# Tuning a nanobody against a helix-turn-helix protein

The target, an HTH cro/C1-type domain-containing protein from Bacillota, possibly shown only in part: MRRKGAERDSIYMVVAKNIKYYRKSRNMTQAQLAEKTEYSHEFIRRIEAPNSRKNFSLDTVSNIARALDIDIELLFEKREVETEKQP

The starting nanobody: QVQLQESGGGLVQAGGSLRLSCAASAALSAIKVFGWYRQAPGKERAAAAAANNAGNTLAADSVKGRFTISRDNAKNTVYLQMNSLKPEDTAVYYCAAPVYTGGTRRYWGQGTQVTVSS

The site combines the target's hydrophobic Ile11, Tyr12, Leu58, Leu74 and Phe76, all in helices, with an acidic stretch of Asp71, Glu73 and Glu77. The nanobody meets it with its three CDR loops and part of its framework. Numbering is sequential along each chain, not by an antibody scheme.

Every structure and outcome here is computed, not measured. In each round, a script alters the best design so far, the incumbent, and the variant is compared with it.

## 1. Leucine 58 to glutamine, arginine 105 to leucine

Is binding better after these substitutions? No, it is predicted to be worse. The binder's Leu58, in CDR2, nestles against the target's Ile11, Tyr12, Ser57, Leu58 and Phe76, while Arg105 in CDR3 only grazes the target's Asp71. The variant has no reliable pose. A polar amide plausibly suits that greasy patch poorly, but either change could be responsible.

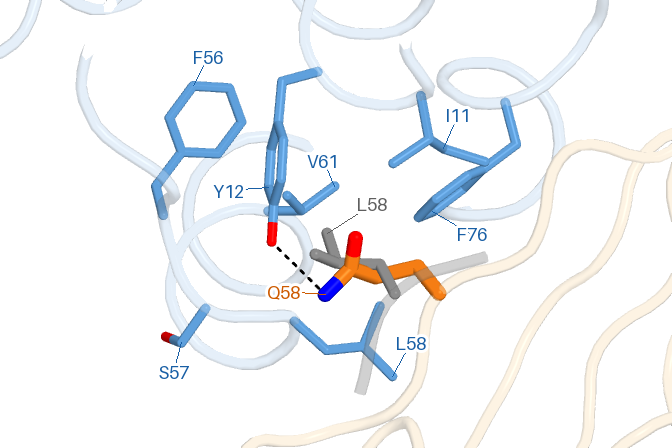
Leucine 58 to glutamine near the target's Ile11, Tyr12, Leu58 and Phe76, with the old side chain gray, the new one orange and target residues blue. Each close-up shows one of several predicted models, with close polar atoms joined by dashes; the discussion ignores those that don't recur across predictions.

## 2. Asparagine 56 to valine

Is this variant worth synthesizing for tighter binding? No, it is expected to bind worse. Asn56 in CDR2 rests on the target's Ile11, which looks like a natural partner for valine. Yet the variant cannot be placed with confidence, and the original contact does not explain why.

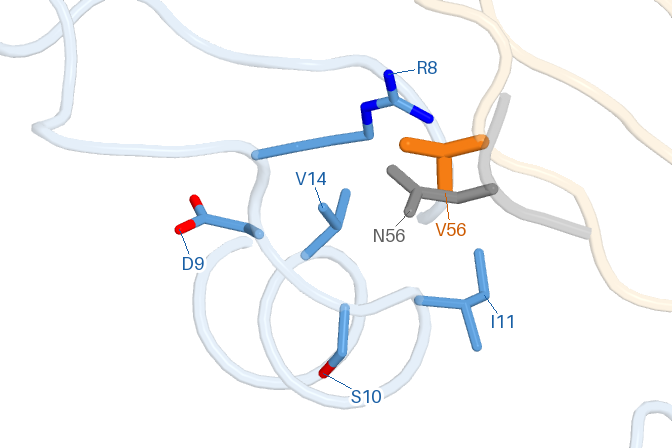
Asparagine 56 to valine beside the target's Asp9, Ser10 and Ile11.

## 3. Threonine 104 to tyrosine

How does this substitution rate? Most likely beneficial, by prediction. Thr104 in CDR3 hardly reaches the target's Asp71. Tyrosine hydrogen bonds to it and lies against both Asp71 and Leu74, apparently suiting a spot where an acid adjoins a hydrophobic side chain.

Elsewhere, the binder's Tyr37 gains packing on the target's Glu73 and its Arg106 on Asp71, though its Lys32 loses a salt bridge to Glu77. The Tyr104 design becomes the incumbent.

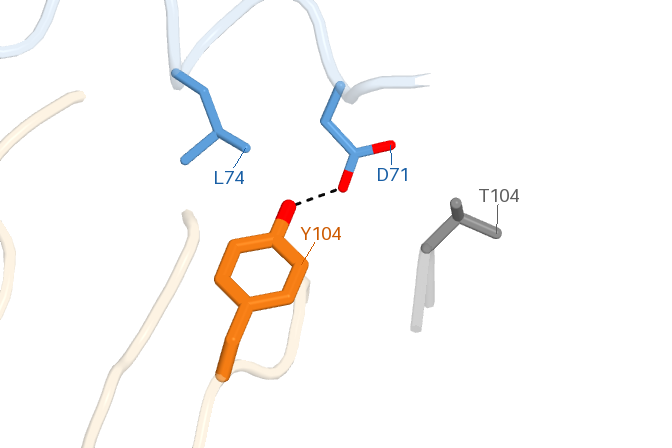
Threonine 104 to tyrosine by the target's Asp71 and Leu74, with the old binder laid onto the new pose.

## 4. Valine 33 to aspartate

Does aspartate here improve binding? No, the prediction is far worse. Val33 in CDR1 sits against the target's Glu73, Phe76 and Glu77, and the variant has no dependable pose. Aspartate probably pays twice, giving up hydrophobic contact with the phenylalanine and bringing a negative charge between two glutamates.

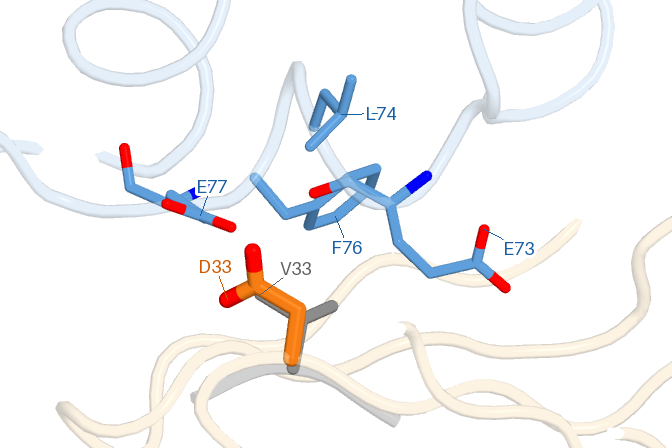
Valine 33 to aspartate near the target's Glu73, Phe76 and Glu77, with the variant laid onto the earlier pose.

## 5. Tyrosine 104 to phenylalanine, arginine 106 to tyrosine

Would this pair be worth making? No, modelled binding is much worse. In CDR3, Tyr104 hydrogen bonds to the target's Asp71, and Arg106 forms salt bridges with Asp71 and Glu73. The substitutions remove both the hydrogen-bonding hydroxyl and the positive charge, and no convincing pose emerges. Both losses could matter on this acidic surface.

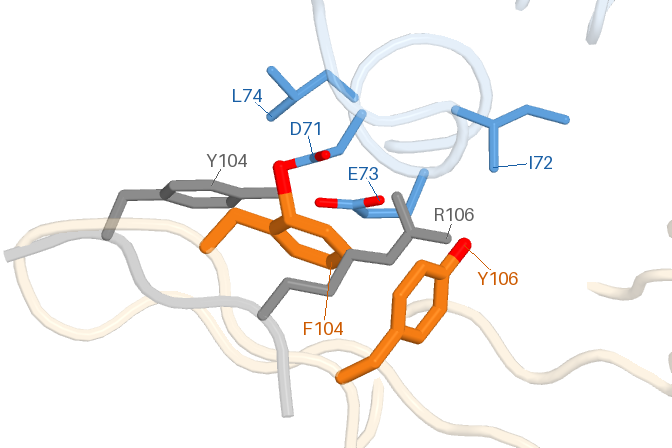
Tyrosine 104 to phenylalanine and arginine 106 to tyrosine by the target's Asp71, Glu73 and Leu74.

## 6. Glycine 35 to aspartate

What is the verdict on this change? It is predicted to be harmful. Gly35 in CDR1 just brushes the target's Glu73. Aspartate presses against that glutamate, putting like charges together, and the binder's Tyr37 loses its packing there. Repulsion probably outweighs the added contact.

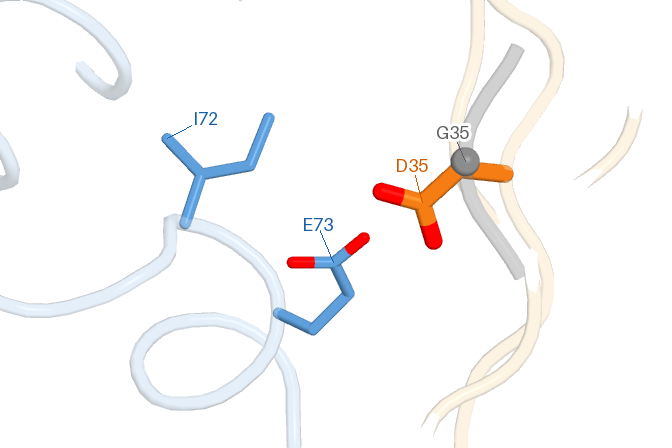
Glycine 35 to aspartate next to the target's Ile72 and Glu73.

## 7. Alanine 54 to serine

Is binding any better with serine? No, the prediction is about the same. Ala54 in CDR2 makes only glancing contact with the target's Arg8 and Lys78. Serine settles against Lys78, but this seems to add little, and the incumbent stays.

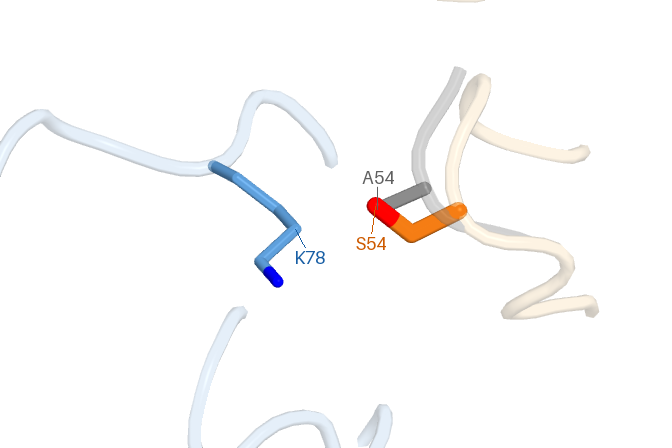
Alanine 54 to serine beside the target's Lys78.

## 8. Tyrosine 104 to phenylalanine

Does this substitution merit synthesis on its own? No, it is expected to weaken binding. Phenylalanine keeps the contact with the target's Leu74 but loses both the hydrogen bond and the packing with Asp71. At the target's Glu77, the binder's Lys32 regains its salt bridge, while Val33 loses contact and Tyr100 loses a hydrogen bond.

The hydroxyl thus appears to matter. The larger drop in round 5 suggests that replacing Arg106 carries a further cost.

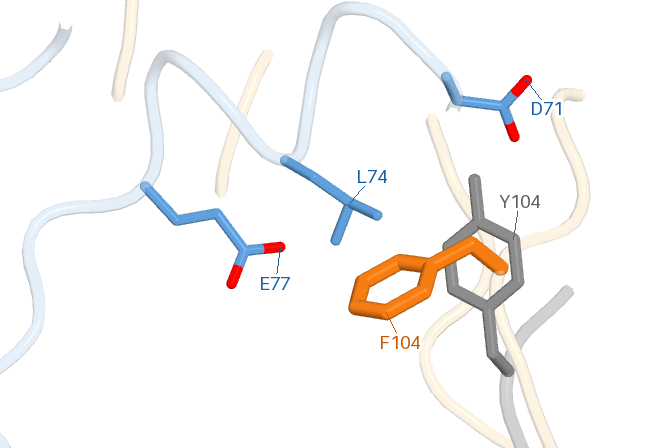
Tyrosine 104 to phenylalanine among the target's Asp71, Leu74 and Glu77.

## 9. Tyrosine 104 to histidine

How does histidine rate here? Harmful, according to the prediction. It touches the target's Asp71 but keeps neither tyrosine's hydrogen bond nor its contact with Leu74. The binder's Arg106 also stops packing on Asp71, although Lys32 again bridges to the target's Glu77. Of the residues tried here, only tyrosine seems to combine a large ring with a well-placed hydrogen bond donor.

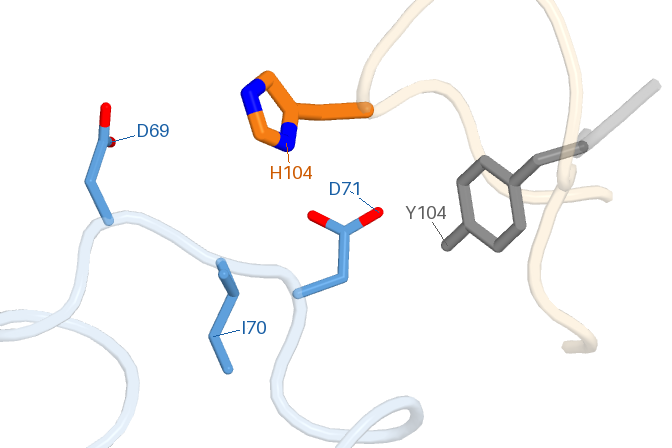
Tyrosine 104 to histidine near the target's Asp69, Ile70 and Asp71, with the old binder laid onto the new pose.

## 10. Asparagine 52 to valine

Is binding better after this swap? No, it is computed to be worse. Asn52 in CDR2 lies against the target's Phe76 and hydrogen bonds to its backbone. Valine touches both Phe76 and Ile11 but cannot make that bond. The binder's Val33 contact and Tyr100 hydrogen bond with the target's Glu77 also disappear. Extra hydrophobic contact seems a poor trade for a bond that may hold the loop in position.

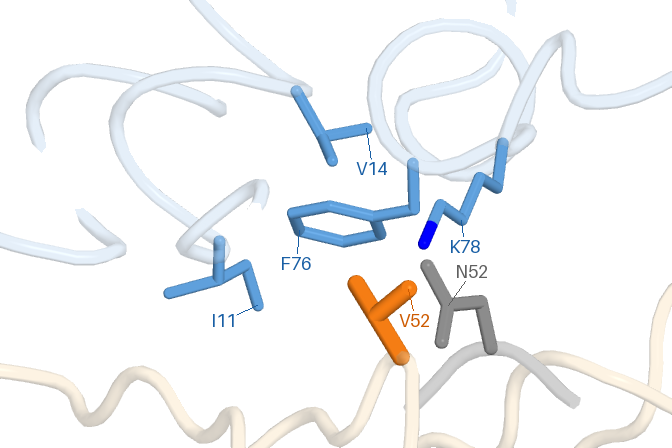
Asparagine 52 to valine near the target's Ile11 and Phe76.

## 11. Leucine 58 to glutamine, tyrosine 104 to serine

Is this combination a candidate for synthesis? No, it is predicted to bind far worse. The binder gives up the leucine that covers the target's Ile11, Tyr12, Leu58 and Phe76, along with the tyrosine that spans Asp71 and Leu74. No trustworthy pose remains. Two parts of the interface are probably weakened at once, though their shares cannot be separated.

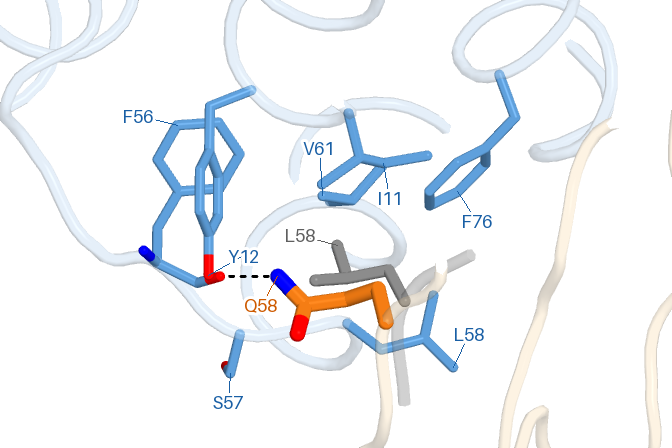
Leucine 58 to glutamine, one of the two substitutions, by the target's Ile11, Tyr12, Leu58 and Phe76.

## 12. Proline 98 to aspartate

How should we rate this one? Very harmful, in the model. Pro98 in CDR3 leans on the target's Glu73, and the variant's pose is too uncertain to read. As at positions 33 and 35, an acid beside Glu73 is the likely problem, though losing proline's rigidity may contribute.

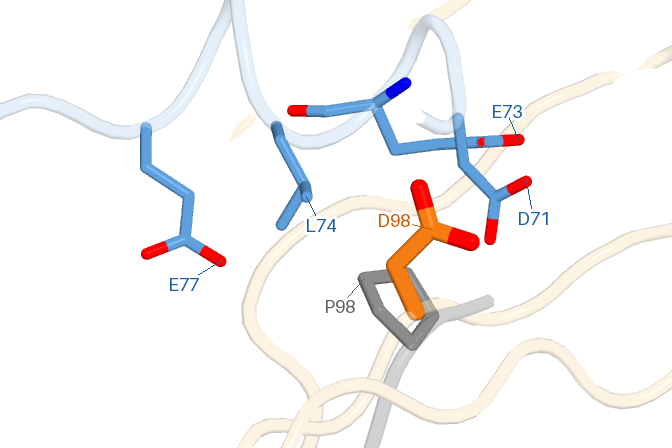
Proline 98 to aspartate near the target's Asp71, Glu73, Leu74 and Glu77, with the variant laid onto the earlier pose.

## 13. Tyrosine 100 to leucine

Does leucine here tighten binding? No, predicted binding is weaker. Tyr100 in CDR3 rests on the target's Glu77 and hydrogen bonds to it. Leucine, shorter and nonpolar, finds no lasting contact with the target. The binder's Asp61 picks up packing on the target's Ser57, which apparently does not compensate.

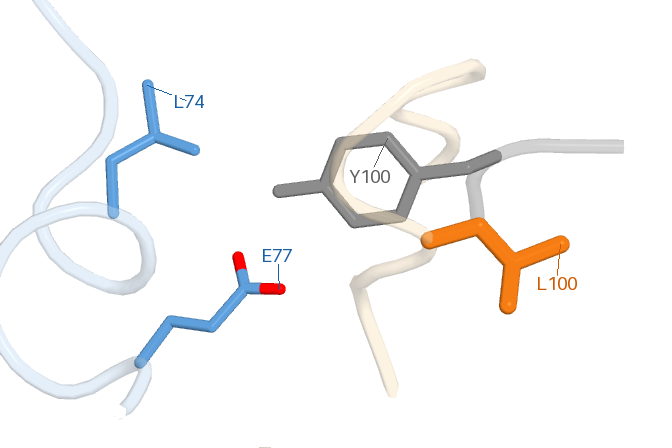
Tyrosine 100 to leucine near the target's Leu74 and Glu77.

## 14. Lysine 32 to arginine, proline 98 to leucine

Is this pair worth synthesizing? Yes, it is predicted to bind far better. Lys32 in CDR1 only skims the target's Glu77, whereas arginine lies against it and forms a salt bridge. Leu98 keeps proline's contact with the target's Glu73 and extends to Leu74. Both changes make chemical sense, but neither is tested alone, so the credit belongs to the pair.

The neighbors rearrange too. The binder's Tyr104 moves its hydrogen bond from the target's Asp71 to Glu77 and packs there, while Tyr100 lets go of Glu77. The framework's Tyr37 gains contact with the target's Ile72. This design becomes the incumbent.

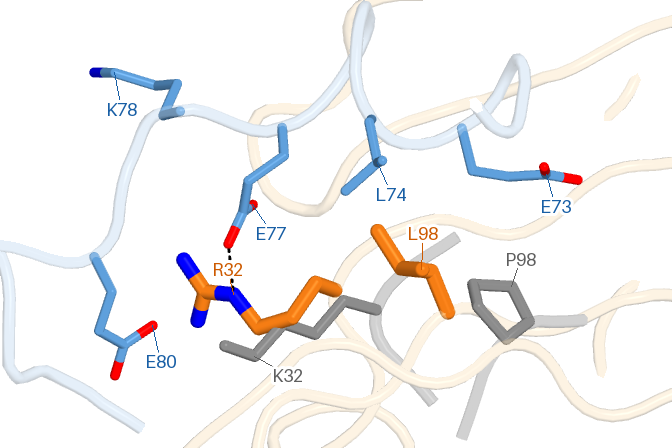
Lysine 32 to arginine and proline 98 to leucine by the target's Glu73, Leu74 and Glu77.

## 15. Alanine 54 to glutamate, glycine 103 to threonine

What do these substitutions do for binding? They are predicted to be roughly neutral. Where Ala54 grazes the target's Lys78, glutamate packs against it and adds a salt bridge and a backbone hydrogen bond with Arg8. Position 103 in CDR3 has no stable target contact either way. The new bonds may be too exposed to water to help, or the two changes may cancel. The incumbent stays.

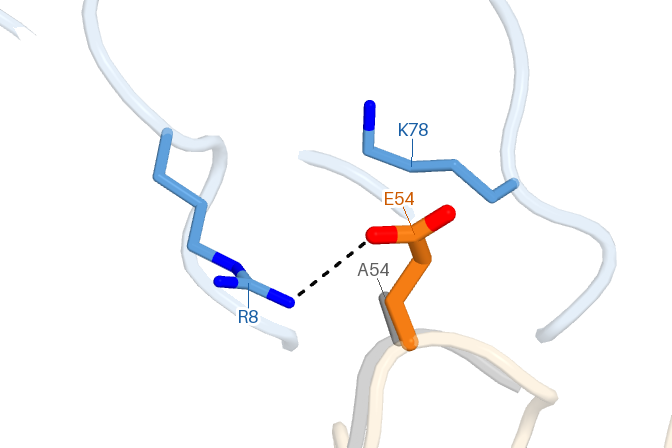
Alanine 54 to glutamate near the target's Arg8 and Lys78.

## 16. Leucine 58 to asparagine

Is binding better with asparagine here? No, it is predicted to be far worse. Asn58 hydrogen bonds to the backbone of the target's Phe56 and touches Ser57 and Phe76, but loses leucine's contacts with the target's Ile11, Tyr12 and Leu58. The binder's Asn52 also stops packing on Phe76. This single substitution supports what the glutamine pairs only suggest: the position seems to need hydrophobic bulk.

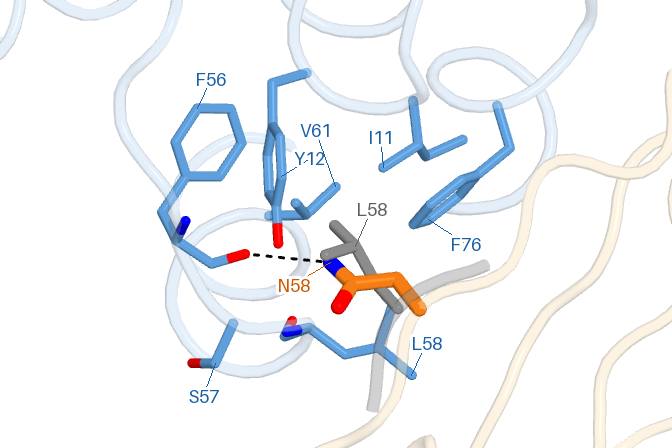
Leucine 58 to asparagine among the target's Ile11, Tyr12, Phe56, Leu58 and Phe76.

## What this target wants

The best design comes from round 14 and carries Arg32, Leu98 and Tyr104. It has a confidently modelled interface and is predicted to bind far better than the starting nanobody.

Its sequence: QVQLQESGGGLVQAGGSLRLSCAASAALSAIRVFGWYRQAPGKERAAAAAANNAGNTLAADSVKGRFTISRDNAKNTVYLQMNSLKPEDTAVYYCAALVYTGGYRRYWGQGTQVTVSS

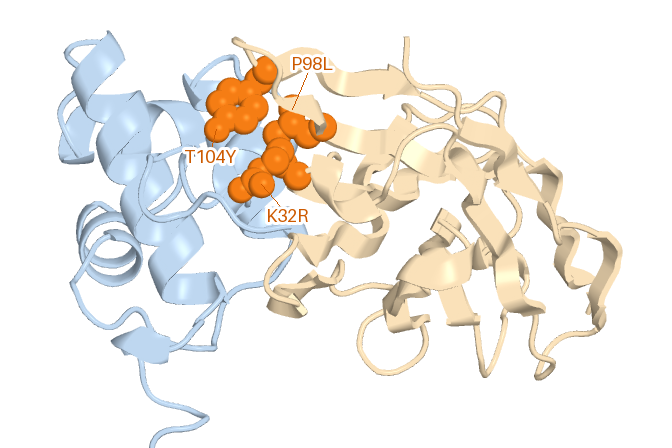
The final complex, with the target pale blue, the binder pale orange and the side chains that differ from the start as orange spheres.

On the hydrophobic patch around the target's Ile11, Tyr12, Leu58 and Phe76, the predictions favor leucine at binder position 58. They also favor keeping Val33 against Phe76, and Asn52 and Asn56, which in the final design hydrogen bond to the backbone of the target's Phe76 and Asp9, respectively.

Along the acidic stretch, they favor positive charges and hydrogen bond donors: the binder's Arg106 at Asp71 and Glu73, Tyr37 at Glu73, and Arg32 and Tyr104 at Glu77. Tyr104 and Leu98 also cover the target's Leu74, with the evidence for Leu98 and Arg32 coming only as a pair. Binder position 54 appears tolerant.

What to avoid, by these predictions, is an acid at binder position 33, 35 or 98, a polar amide at 58, or the loss of tyrosine at 104.